# Mutations in an antibody Fv against Solibacillus isopropylmalate synthase

The target is isopropylmalate synthase from an unclassified Solibacillus.

Target sequence, possibly a single domain: MKGLHVMNKLEWFENFQSMDDRALQKFAKKEDLKFSIEEIQQLRLIFQNASLTWLFSGIPAAELKKAESLIGEKRLKKLRKIIGV

Starting Fv, numbered sequentially along each chain: VH: EVQLLESGGGLVQPGGSLRLSCAASGFTISDFVMSWVRQAPGKGLEWVSSIFMGDGSTYYADSVKGRFTISRDNSKNTLYLQMNSLRAEDTAVYYCARHMNYSDDPELSDSVWGQGTTVTVSS VL: QAVLTQPASLSASPGASASLTCTLRSGVSDLKDPVYWYQQKPGSPPQYLLRYQSDSDKQQGSGVPSRFSGSKDASANAGILLISGLQSEDEADYYCMIVLDLDQVFGGGTKLTVL

Backbone model:
């Protein structure tokens, strides 16, 4: 099975970066995280410079503040837990 | 004050086991990438294992895969390294290290290392 | 062949500058990720010095003097630690580190002697 227990974090990160907006929305919904397509598009812009460095050093403060303003503290906390940042 | 304090090192025979601990203070370990790095006598630094912030995914150097397990207990703010099937080449000082982070607070942005705990594997 | 290569030793006079290189083997990849630098004195744990990605994306460790700085030489596929105004207490081992595919990779270290 190619899912969670055969993929490392690098492969998982790259897969999420390649998903289109609808696919990301569906994935988030499966994790009990509801986003509009507009919110997905804005999150993509906020995180456009994301790299493997963020996996090691976290989300920079400026981007974190922008994301919180967009989706609220509760959804941001859950999103961070799901993606591991 | 940010501190890391390793313990649990000692003398053990080949094939034996040890559990190292790293007590962290001044920060929350689950907010950082935490690592074990070792140094054999007279040698350089060698990465052993990491546990990632958030989801807690774990990664290992090839030399220890299947023998060592990194874990953390967030309620005790403590990192662990379970070492099984020890070999003479595992003899080293084992350091606990916190990776640097994007933070406006200098106490949270720096990489931090403990003083190390010594593991000797000898017949 | 090592993934990260550092010269084993380097000597320089007090007051001079030392340039410590950390070369990523070209068959592995281009050096495009941050380079981390550590100092280790005998009998002591490593101490974090600095991280360098670019002039706009770098971080000096707390209490690390400004005479320590990082850079990259893209043509050599290398990170560089520059220590200016060398002092006798700068005599130490220096390690570089990068992250490759979630693995941390250390260089072999450079022993800096201040004569």
């Amino acid at each position: 099975m190619k899912g969670l227990h055969v993929m490392n974090k690098l492969e998982w990160f790259e897969n999420f970066q390649s998903m289109d907006d609808r696919a990301l929305q569906k994935f988030a919904k499966k994790e009990d995280l509801k986003f509009s397509i507009e919110e997905i598009q804005q999150l993509r812009l906020i995180f456009q410079n994301a790299s493997l460095t963020w996996l090691f050093s976290g989300i920079p403060a400026a981007e974190l503040k922008k994301a919180e303003s967009l989706i609220g503290e509760k959804r941001l906390k859950k999103l961070r837990k799901i993606i591991g940042v | 004050e940010v501190q890391l304090l390793e313990s649990g090192g000692g003398l053990v025979q080949p094939g034996g086991s040890l559990r190292l601990s790293c007590a962290a203070s001044g920060f929350t370990i689950s907010d950082f990438v935490m690592s074990w790095v070792r140094q054999a006598p007279g040698k350089g630094l060698e990465w052993v294992s990491s546990i990632f912030m958030g989801d807690g995914s774990t990664y290992y150097a090839d030399s220890v895969k299947g023998r060592f397990t990194i874990s953390r207990d967030n309620s005790k703010n403590t990192l662990y390294l379970q070492m099984n099937s020890l070999r003479a080449e595992d003899t080293a000082v084992y350091y606990c290290a916190r990776h640097m982070n994007y933070s406006d607070d200098p106490e949270l942005s720096d990489s931090v290392w403990g003083q190390g705990t010594t593991v000797t594997v000898s017949s | 062949q090592a993934v990260l290569t550092q010269p084993a030793s380097l000597s320089a006079s007090p007051g001079a500058s030392a340039s410590l290189t950390c070369t990523l083997r070209s068959g592995v990849s281009d050096l495009k990720d941050p380079v981390y630098w550590y100092q280790q004195k005998p009998g002591s744990p490593p101490q974090y010095l600095l991280r360098y990605q670019s002039d706009s994306d770098k971080q000096q460790g707390s209490g690390v003097p400004s005479r320590f700085s990082g850079s990259k030489d893209a043509s050599a596929n290398a990170g560089i630690l520059l220590i200016s105004g060398l002092q006798s207490e700068d005599e130490a081992d220096y390690y570089c580190m990068i992250v490759l595919d979630l693995d941390q990779v250390f260089g072999g270290g450079t022993k800096l002697t201040v004569l």

All structures and binding changes described here are computed predictions, not measurements.

## Heavy H99→E + heavy N101→E

With heavy H99→E + heavy N101→E, predicted affinity for the target falls sharply. In the starting CDR-H3, H99 rests against target F56, while N101 contacts target S57 and hydrogen-bonds to the backbone of target G58. The variant cannot be placed reliably. Negative charge may suit this uncharged patch poorly, although the two mutations cannot be judged separately.

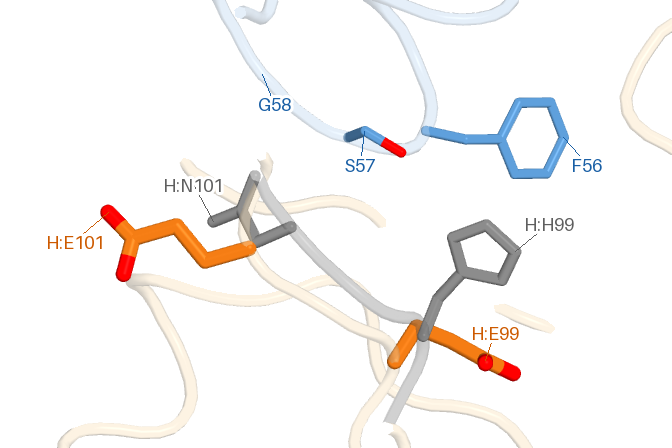
Heavy H99→E + heavy N101→E laid onto the starting pose, with old side chains in gray, new ones in orange and target F56, S57 and G58 in blue. These views use one predicted model apiece and draw its polar contacts as dashes; the discussion ignores those that don't recur across predictions.

## Heavy Y102→D

Relative to the starting design, heavy Y102→D makes the predicted interaction weaker. This CDR-H3 tyrosine lies against target T53, S57 and P60, and its backbone hydrogen-bonds to that of S57. No dependable pose emerges with aspartate, which is probably too short and polar to replace the ring.

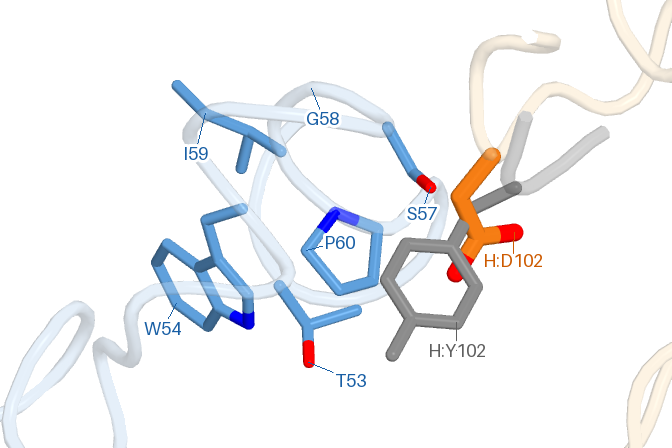
Heavy Y102→D beside target T53, S57 and P60.

## Heavy D55→H

Taken on its own, heavy D55→H appears to disfavor modelled binding. D55, in CDR-H2, forms a salt bridge with target K9. Histidine lacks the negative charge needed for that pairing, a plausible cause of the decline, though the variant's own contacts are uncertain.

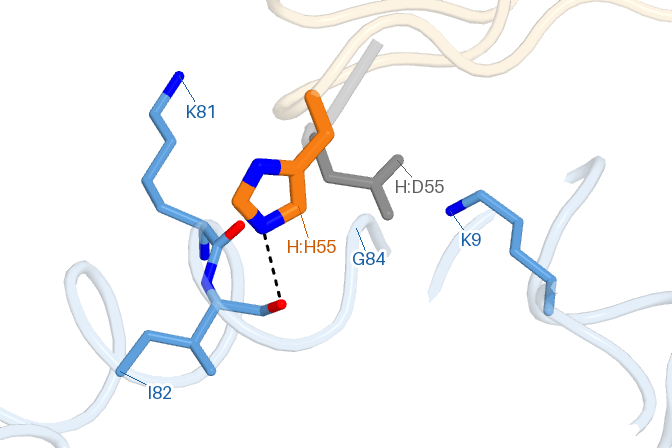
Heavy D55→H with target K9, K81, I82 and G84.

## Heavy N101→G

With heavy N101→G, affinity is expected to decrease. Glycine removes the side chain that meets target S57 and bonds to the G58 backbone, and it may also loosen CDR-H3. The modelled complex is too uncertain to distinguish these explanations.

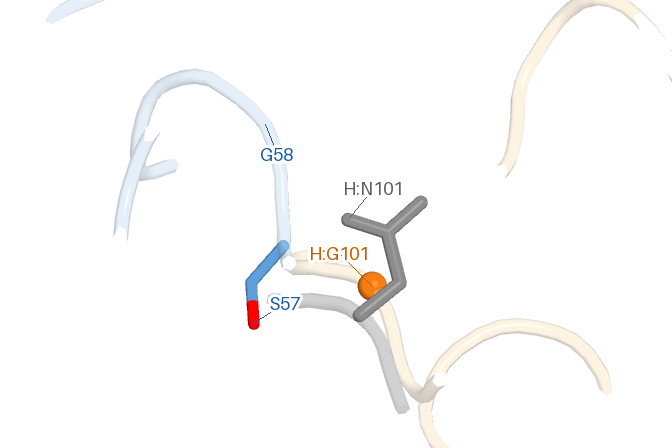
Heavy N101→G beside target S57 and G58.

## Heavy Y102→F

Compared with the starting design, heavy Y102→F strengthens the predicted interaction. Phenylalanine keeps the packing against target T53, S57 and P60 and the backbone bond to S57, and it also reaches target I59. This added nonpolar contact may explain the gain, which comes even though heavy N101 loses its bond to target G58. The mutation is carried forward.

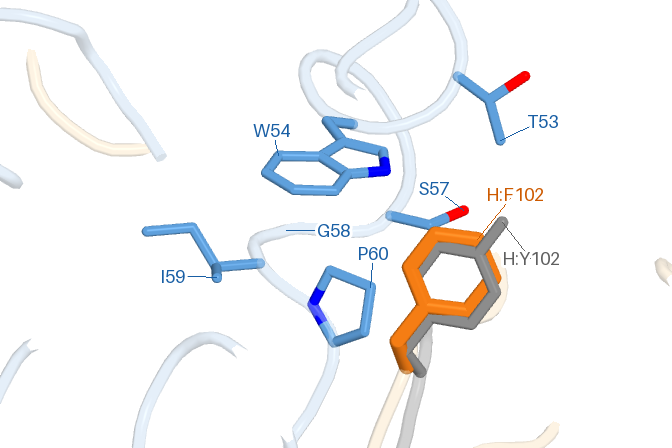
Heavy Y102→F among target T53, S57, I59 and P60.

## Heavy V33→Y

By itself, heavy V33→Y is predicted to disfavor binding. Either residue at this CDR-H1 position touches target F56, but with tyrosine the pose shifts. The light chain picks up contacts with target T53, S57 and A61, while heavy M53 separates from target F56, G58 and V85. The ring seems too bulky for the space that valine fills.

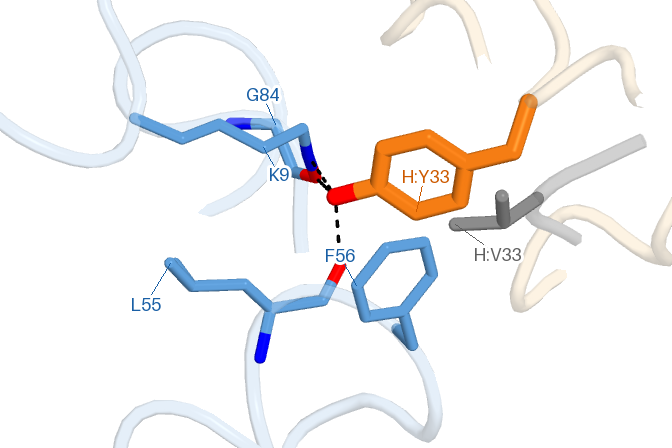
Heavy V33→Y with target K9, L55, F56 and G84.

## Light P34→D

With light P34→D, predicted affinity increases. Proline at this CDR-L1 position only grazes target T53, whereas aspartate sits against it and forms a hydrogen bond. Heavy N101 also gains a bond to the backbone of target S57. A short hydrogen-bond acceptor plausibly suits the threonine hydroxyl. Light D34 joins heavy F102 in the best design so far.

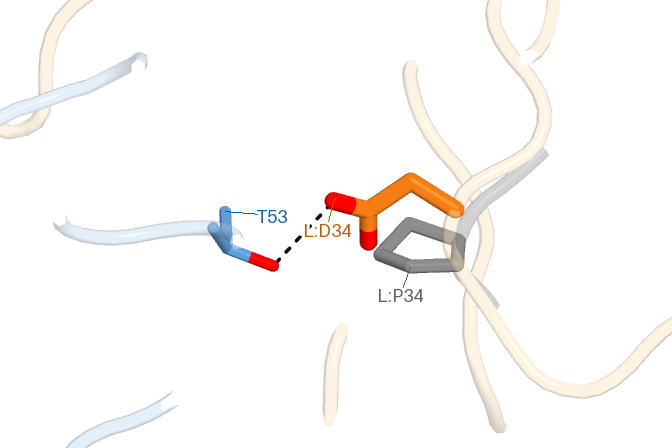
Light P34→D next to target T53.

## Heavy H99→T + heavy F102→W

Relative to the best design so far, heavy H99→T + heavy F102→W makes the modelled interaction much weaker. H99 had been touching target F56, and F102 target T53, S57, I59 and P60, but the variant has no trustworthy binding geometry. Threonine may be too short or tryptophan too large, and this pair does not show which matters.

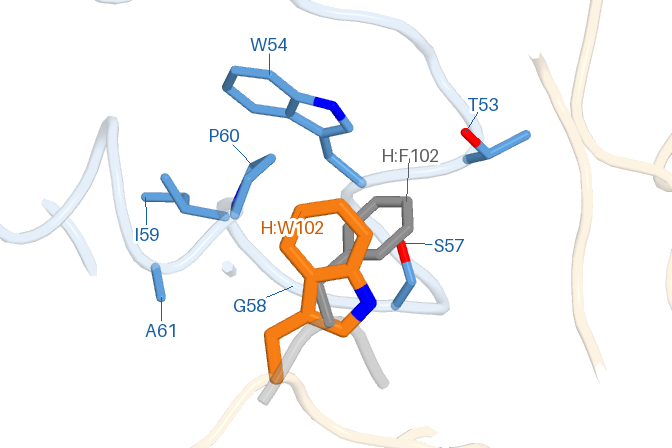
Heavy F102→W with target T53, W54, S57, I59 and P60.

## Heavy F102→Y + light Q53→K

Taken together, heavy F102→Y + light Q53→K appear to favor binding in the prediction. The restored tyrosine keeps the contacts of phenylalanine, adds packing against target W54 and hydrogen-bonds to target T53. In CDR-L2, light Q53 had no lasting contact with the target, and K53 only brushes target N49.

Elsewhere, heavy H99 now touches and hydrogen-bonds to target S57, and light D33 bonds to target S51. Light D34 loses its hydrogen bond to target T53, heavy M53 leaves target G58, and light L102 leaves target F56. The rearranged hydrogen bonds may underlie the gain, but neither mutation can take sole credit. Both are carried forward.

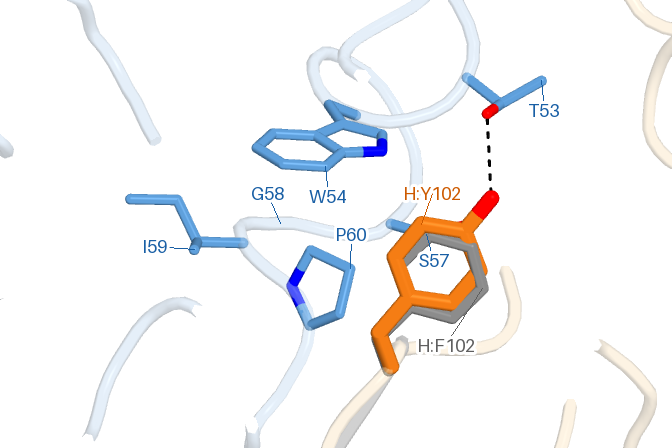
Heavy F102→Y among target T53, W54, S57, I59 and P60.

## Heavy Y102→D in the light D34, K53 background

With heavy Y102→D in this background, affinity is expected to drop steeply. The mutation removes the hydroxyl that bonds to target T53 and the ring that spans target T53, W54, S57, I59 and P60. Once again the aspartate variant has no well-defined pose, consistent with a surface that prefers an aromatic ring to a small charged group.

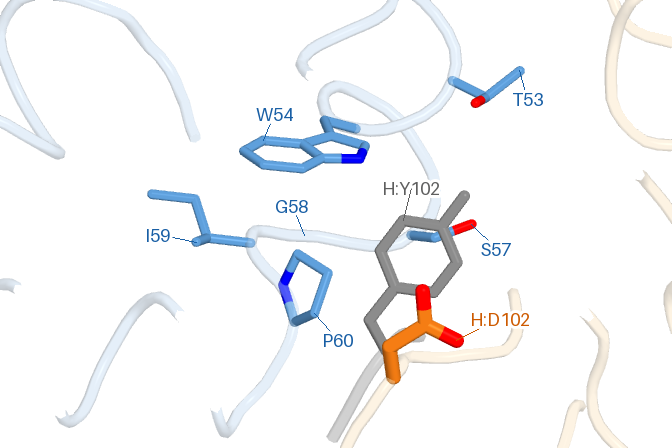
Heavy Y102→D beside target T53, W54, S57, I59 and P60.

## Heavy Y59→Q

Against the best design so far, heavy Y59→Q leaves the predicted interaction about as strong. The CDR-H2 tyrosine lies along target K9 and hydrogen-bonds to its backbone, while glutamine makes no persistent contact. Those interactions seem dispensable, perhaps because other binder residues also engage K9. The mutation is not kept.

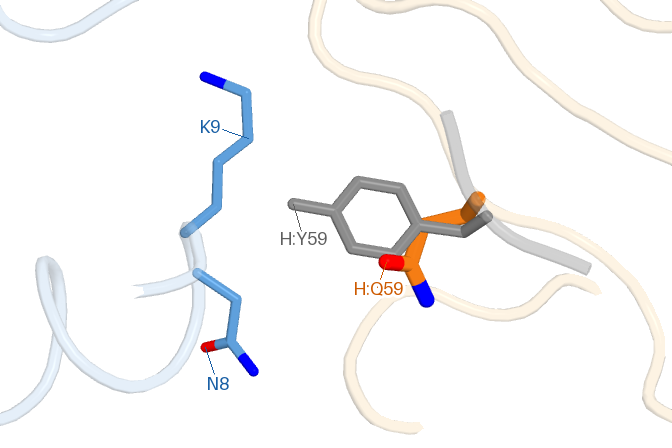
Heavy Y59→Q near target N8 and K9.

## Heavy H99→L

On its own, heavy H99→L appears to disfavor modelled binding strongly. Leucine still touches target F56 but loses both the packing and the hydrogen bond that histidine makes with target S57. Heavy Y102 also stops packing against target T53. Hydrophobic contact alone seems insufficient here, where histidine offers a flat ring and polar nitrogens together.

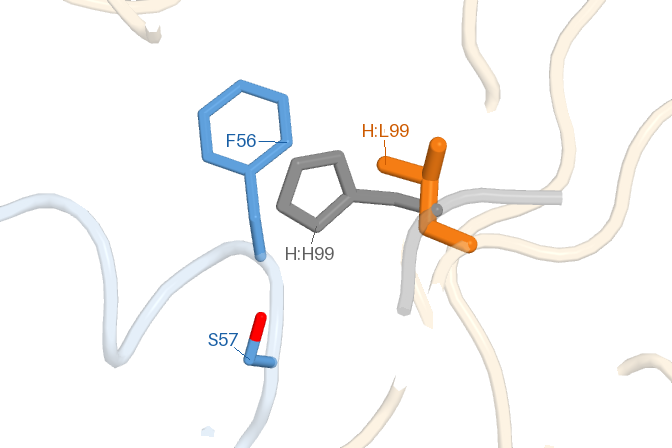
Heavy H99→L next to target F56 and S57.

## Heavy M53→G + light L102→Y

With heavy M53→G + light L102→Y, predicted affinity decreases. Heavy M53, in CDR-H2, contacts target F56 and V85, whereas glycine merely skims target K9. In CDR-L3, light L102 touches target K9 and L10; tyrosine keeps L10 and hydrogen-bonds to its backbone.

Heavy Y59 also loses its bond to target K9, and heavy H99 and Y102 lose packing against target S57 and I59, respectively. These losses may outweigh the new bond, but they cannot be assigned to either mutation.

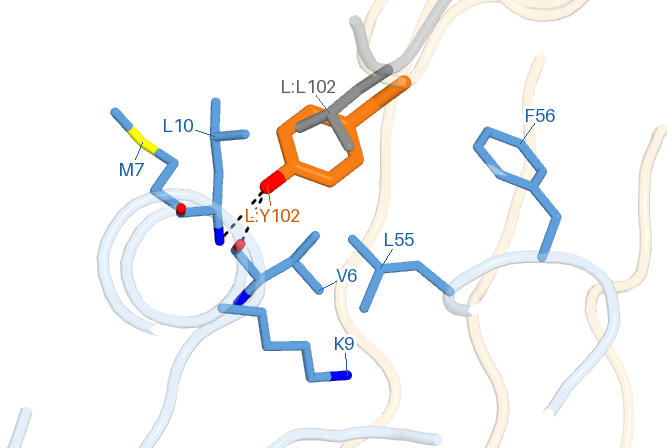
Light L102→Y with target K9, L10, L55 and F56.

## Heavy Y102→G

Relative to the best design so far, heavy Y102→G makes the computed interaction far weaker. Glycine retains the backbone bond to target S57 and adds one to target A61, but all the ring's contacts vanish. Heavy M100 and N101 lose their bonds to target S57, and heavy M53 trades target F56 for G84. Light D33 gains a bond to target T53. The ring probably both covers the target surface and holds CDR-H3 in position.

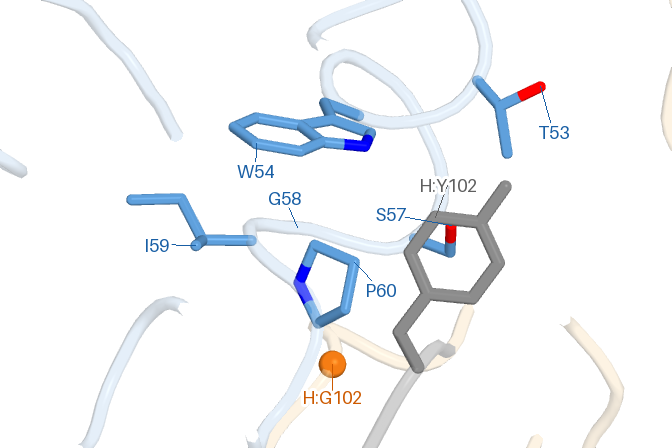
Heavy Y102→G beside target T53, W54, S57, I59 and P60.

## Light V99→Y

Taken alone, light V99→Y is predicted to disfavor binding markedly. Both side chains at this CDR-L3 position contact target F56, and light L102 regains its contact with that residue. However, the heavy M100 backbone loses its hydrogen bond to target S57. The larger side chain may disturb the fit of the neighboring CDR-H3.

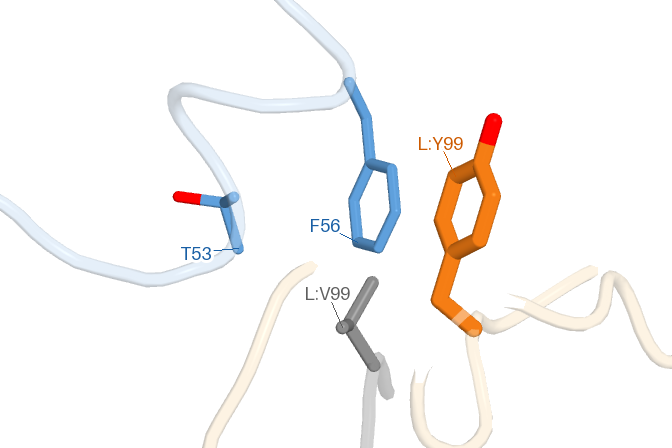
Light V99→Y with target T53 and F56.

## Light D34→L

With light D34→L, affinity is expected to fall substantially. Leucine rests against target T53 as aspartate does, and light D33 gains a bond to it. Yet heavy H99 loses contact with target S57, and heavy N101 no longer bonds to the S57 backbone. Since D34 has no hydrogen bond to the target in the best design so far, its value may lie in supporting these nearby polar interactions.

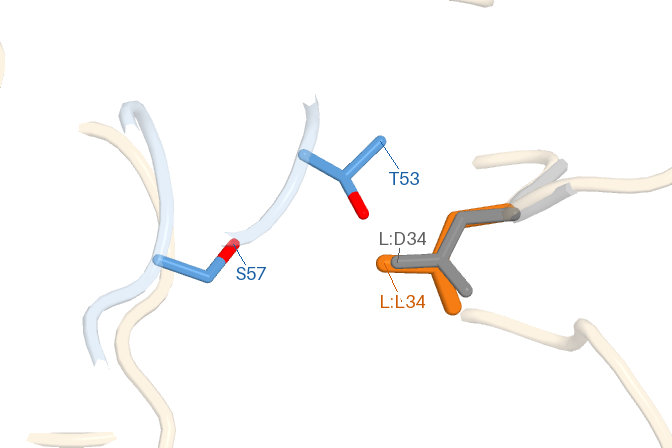
Light D34→L near target T53 and S57.

## Heavy F52→Y

Compared with the best design so far, heavy F52→Y greatly weakens the predicted interaction. Either ring at this CDR-H2 position contacts target K9, L55 and F56. With tyrosine, light L102 and Q104 gain contacts with target L55 and F56, respectively. Meanwhile, heavy M53 leaves target F56, heavy M100 loses its bond to target S57, and heavy Y102 loses packing against target T53. The ring's own contacts do not explain the decline; accommodating the hydroxyl may displace the surrounding loops.

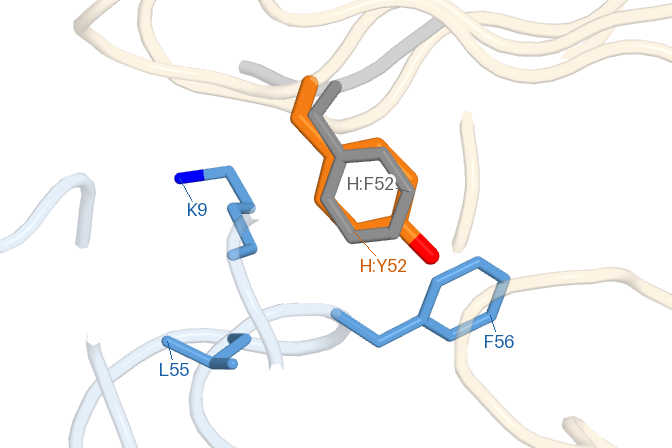
Heavy F52→Y among target K9, L55 and F56.

## Light P34→D + light Q53→K and the target's preferences

The best design overall differs from the start by light P34→D + light Q53→K, with heavy position 102 back at tyrosine. It is predicted to bind far better than the starting Fv, and its interface is modelled with moderate confidence.

Final sequence: VH: EVQLLESGGGLVQPGGSLRLSCAASGFTISDFVMSWVRQAPGKGLEWVSSIFMGDGSTYYADSVKGRFTISRDNSKNTLYLQMNSLRAEDTAVYYCARHMNYSDDPELSDSVWGQGTTVTVSS VL: QAVLTQPASLSASPGASASLTCTLRSGVSDLKDDVYWYQQKPGSPPQYLLRYKSDSDKQQGSGVPSRFSGSKDASANAGILLISGLQSEDEADYYCMIVLDLDQVFGGGTKLTVL

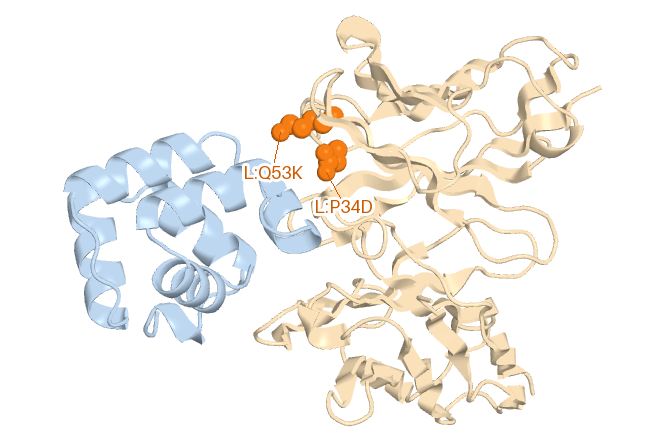
The whole final complex, with the target in pale blue, the binder in pale orange and the side chains from light P34→D + light Q53→K as orange spheres.

The predictions favor a binder that surrounds target F56 with closely fitting side chains and hydrogen-bonds to target S57 through CDR-H3. Heavy position 99 does best as histidine, which engages both residues, and heavy 101 as asparagine. Heavy 102 calls for an aromatic ring over target T53, S57, I59 and P60. Phenylalanine is preferred there with the starting light chain, while tyrosine serves in the best combination.

On the light chain, the predictions favor aspartate over proline or leucine at position 34, beside target T53. Light K53 belongs to the best design, but its separate contribution is untested. Near target K9, they favor phenylalanine at heavy 52 and a negative charge at heavy 55, while heavy 59 tolerates glutamine. Heavy M53 and light L102 are worth keeping, although they are tested only together.

The changes to avoid are small or acidic residues at heavy 102, glycine at heavy 101, leucine at heavy 99, and tyrosine at heavy 33, heavy 52 or light 99. Several variants keep touching target F56 yet lose hydrogen bonds to target S57 and are predicted to bind much more weakly, so a substitution should be judged by its effect on neighboring loops as well as by its own contacts.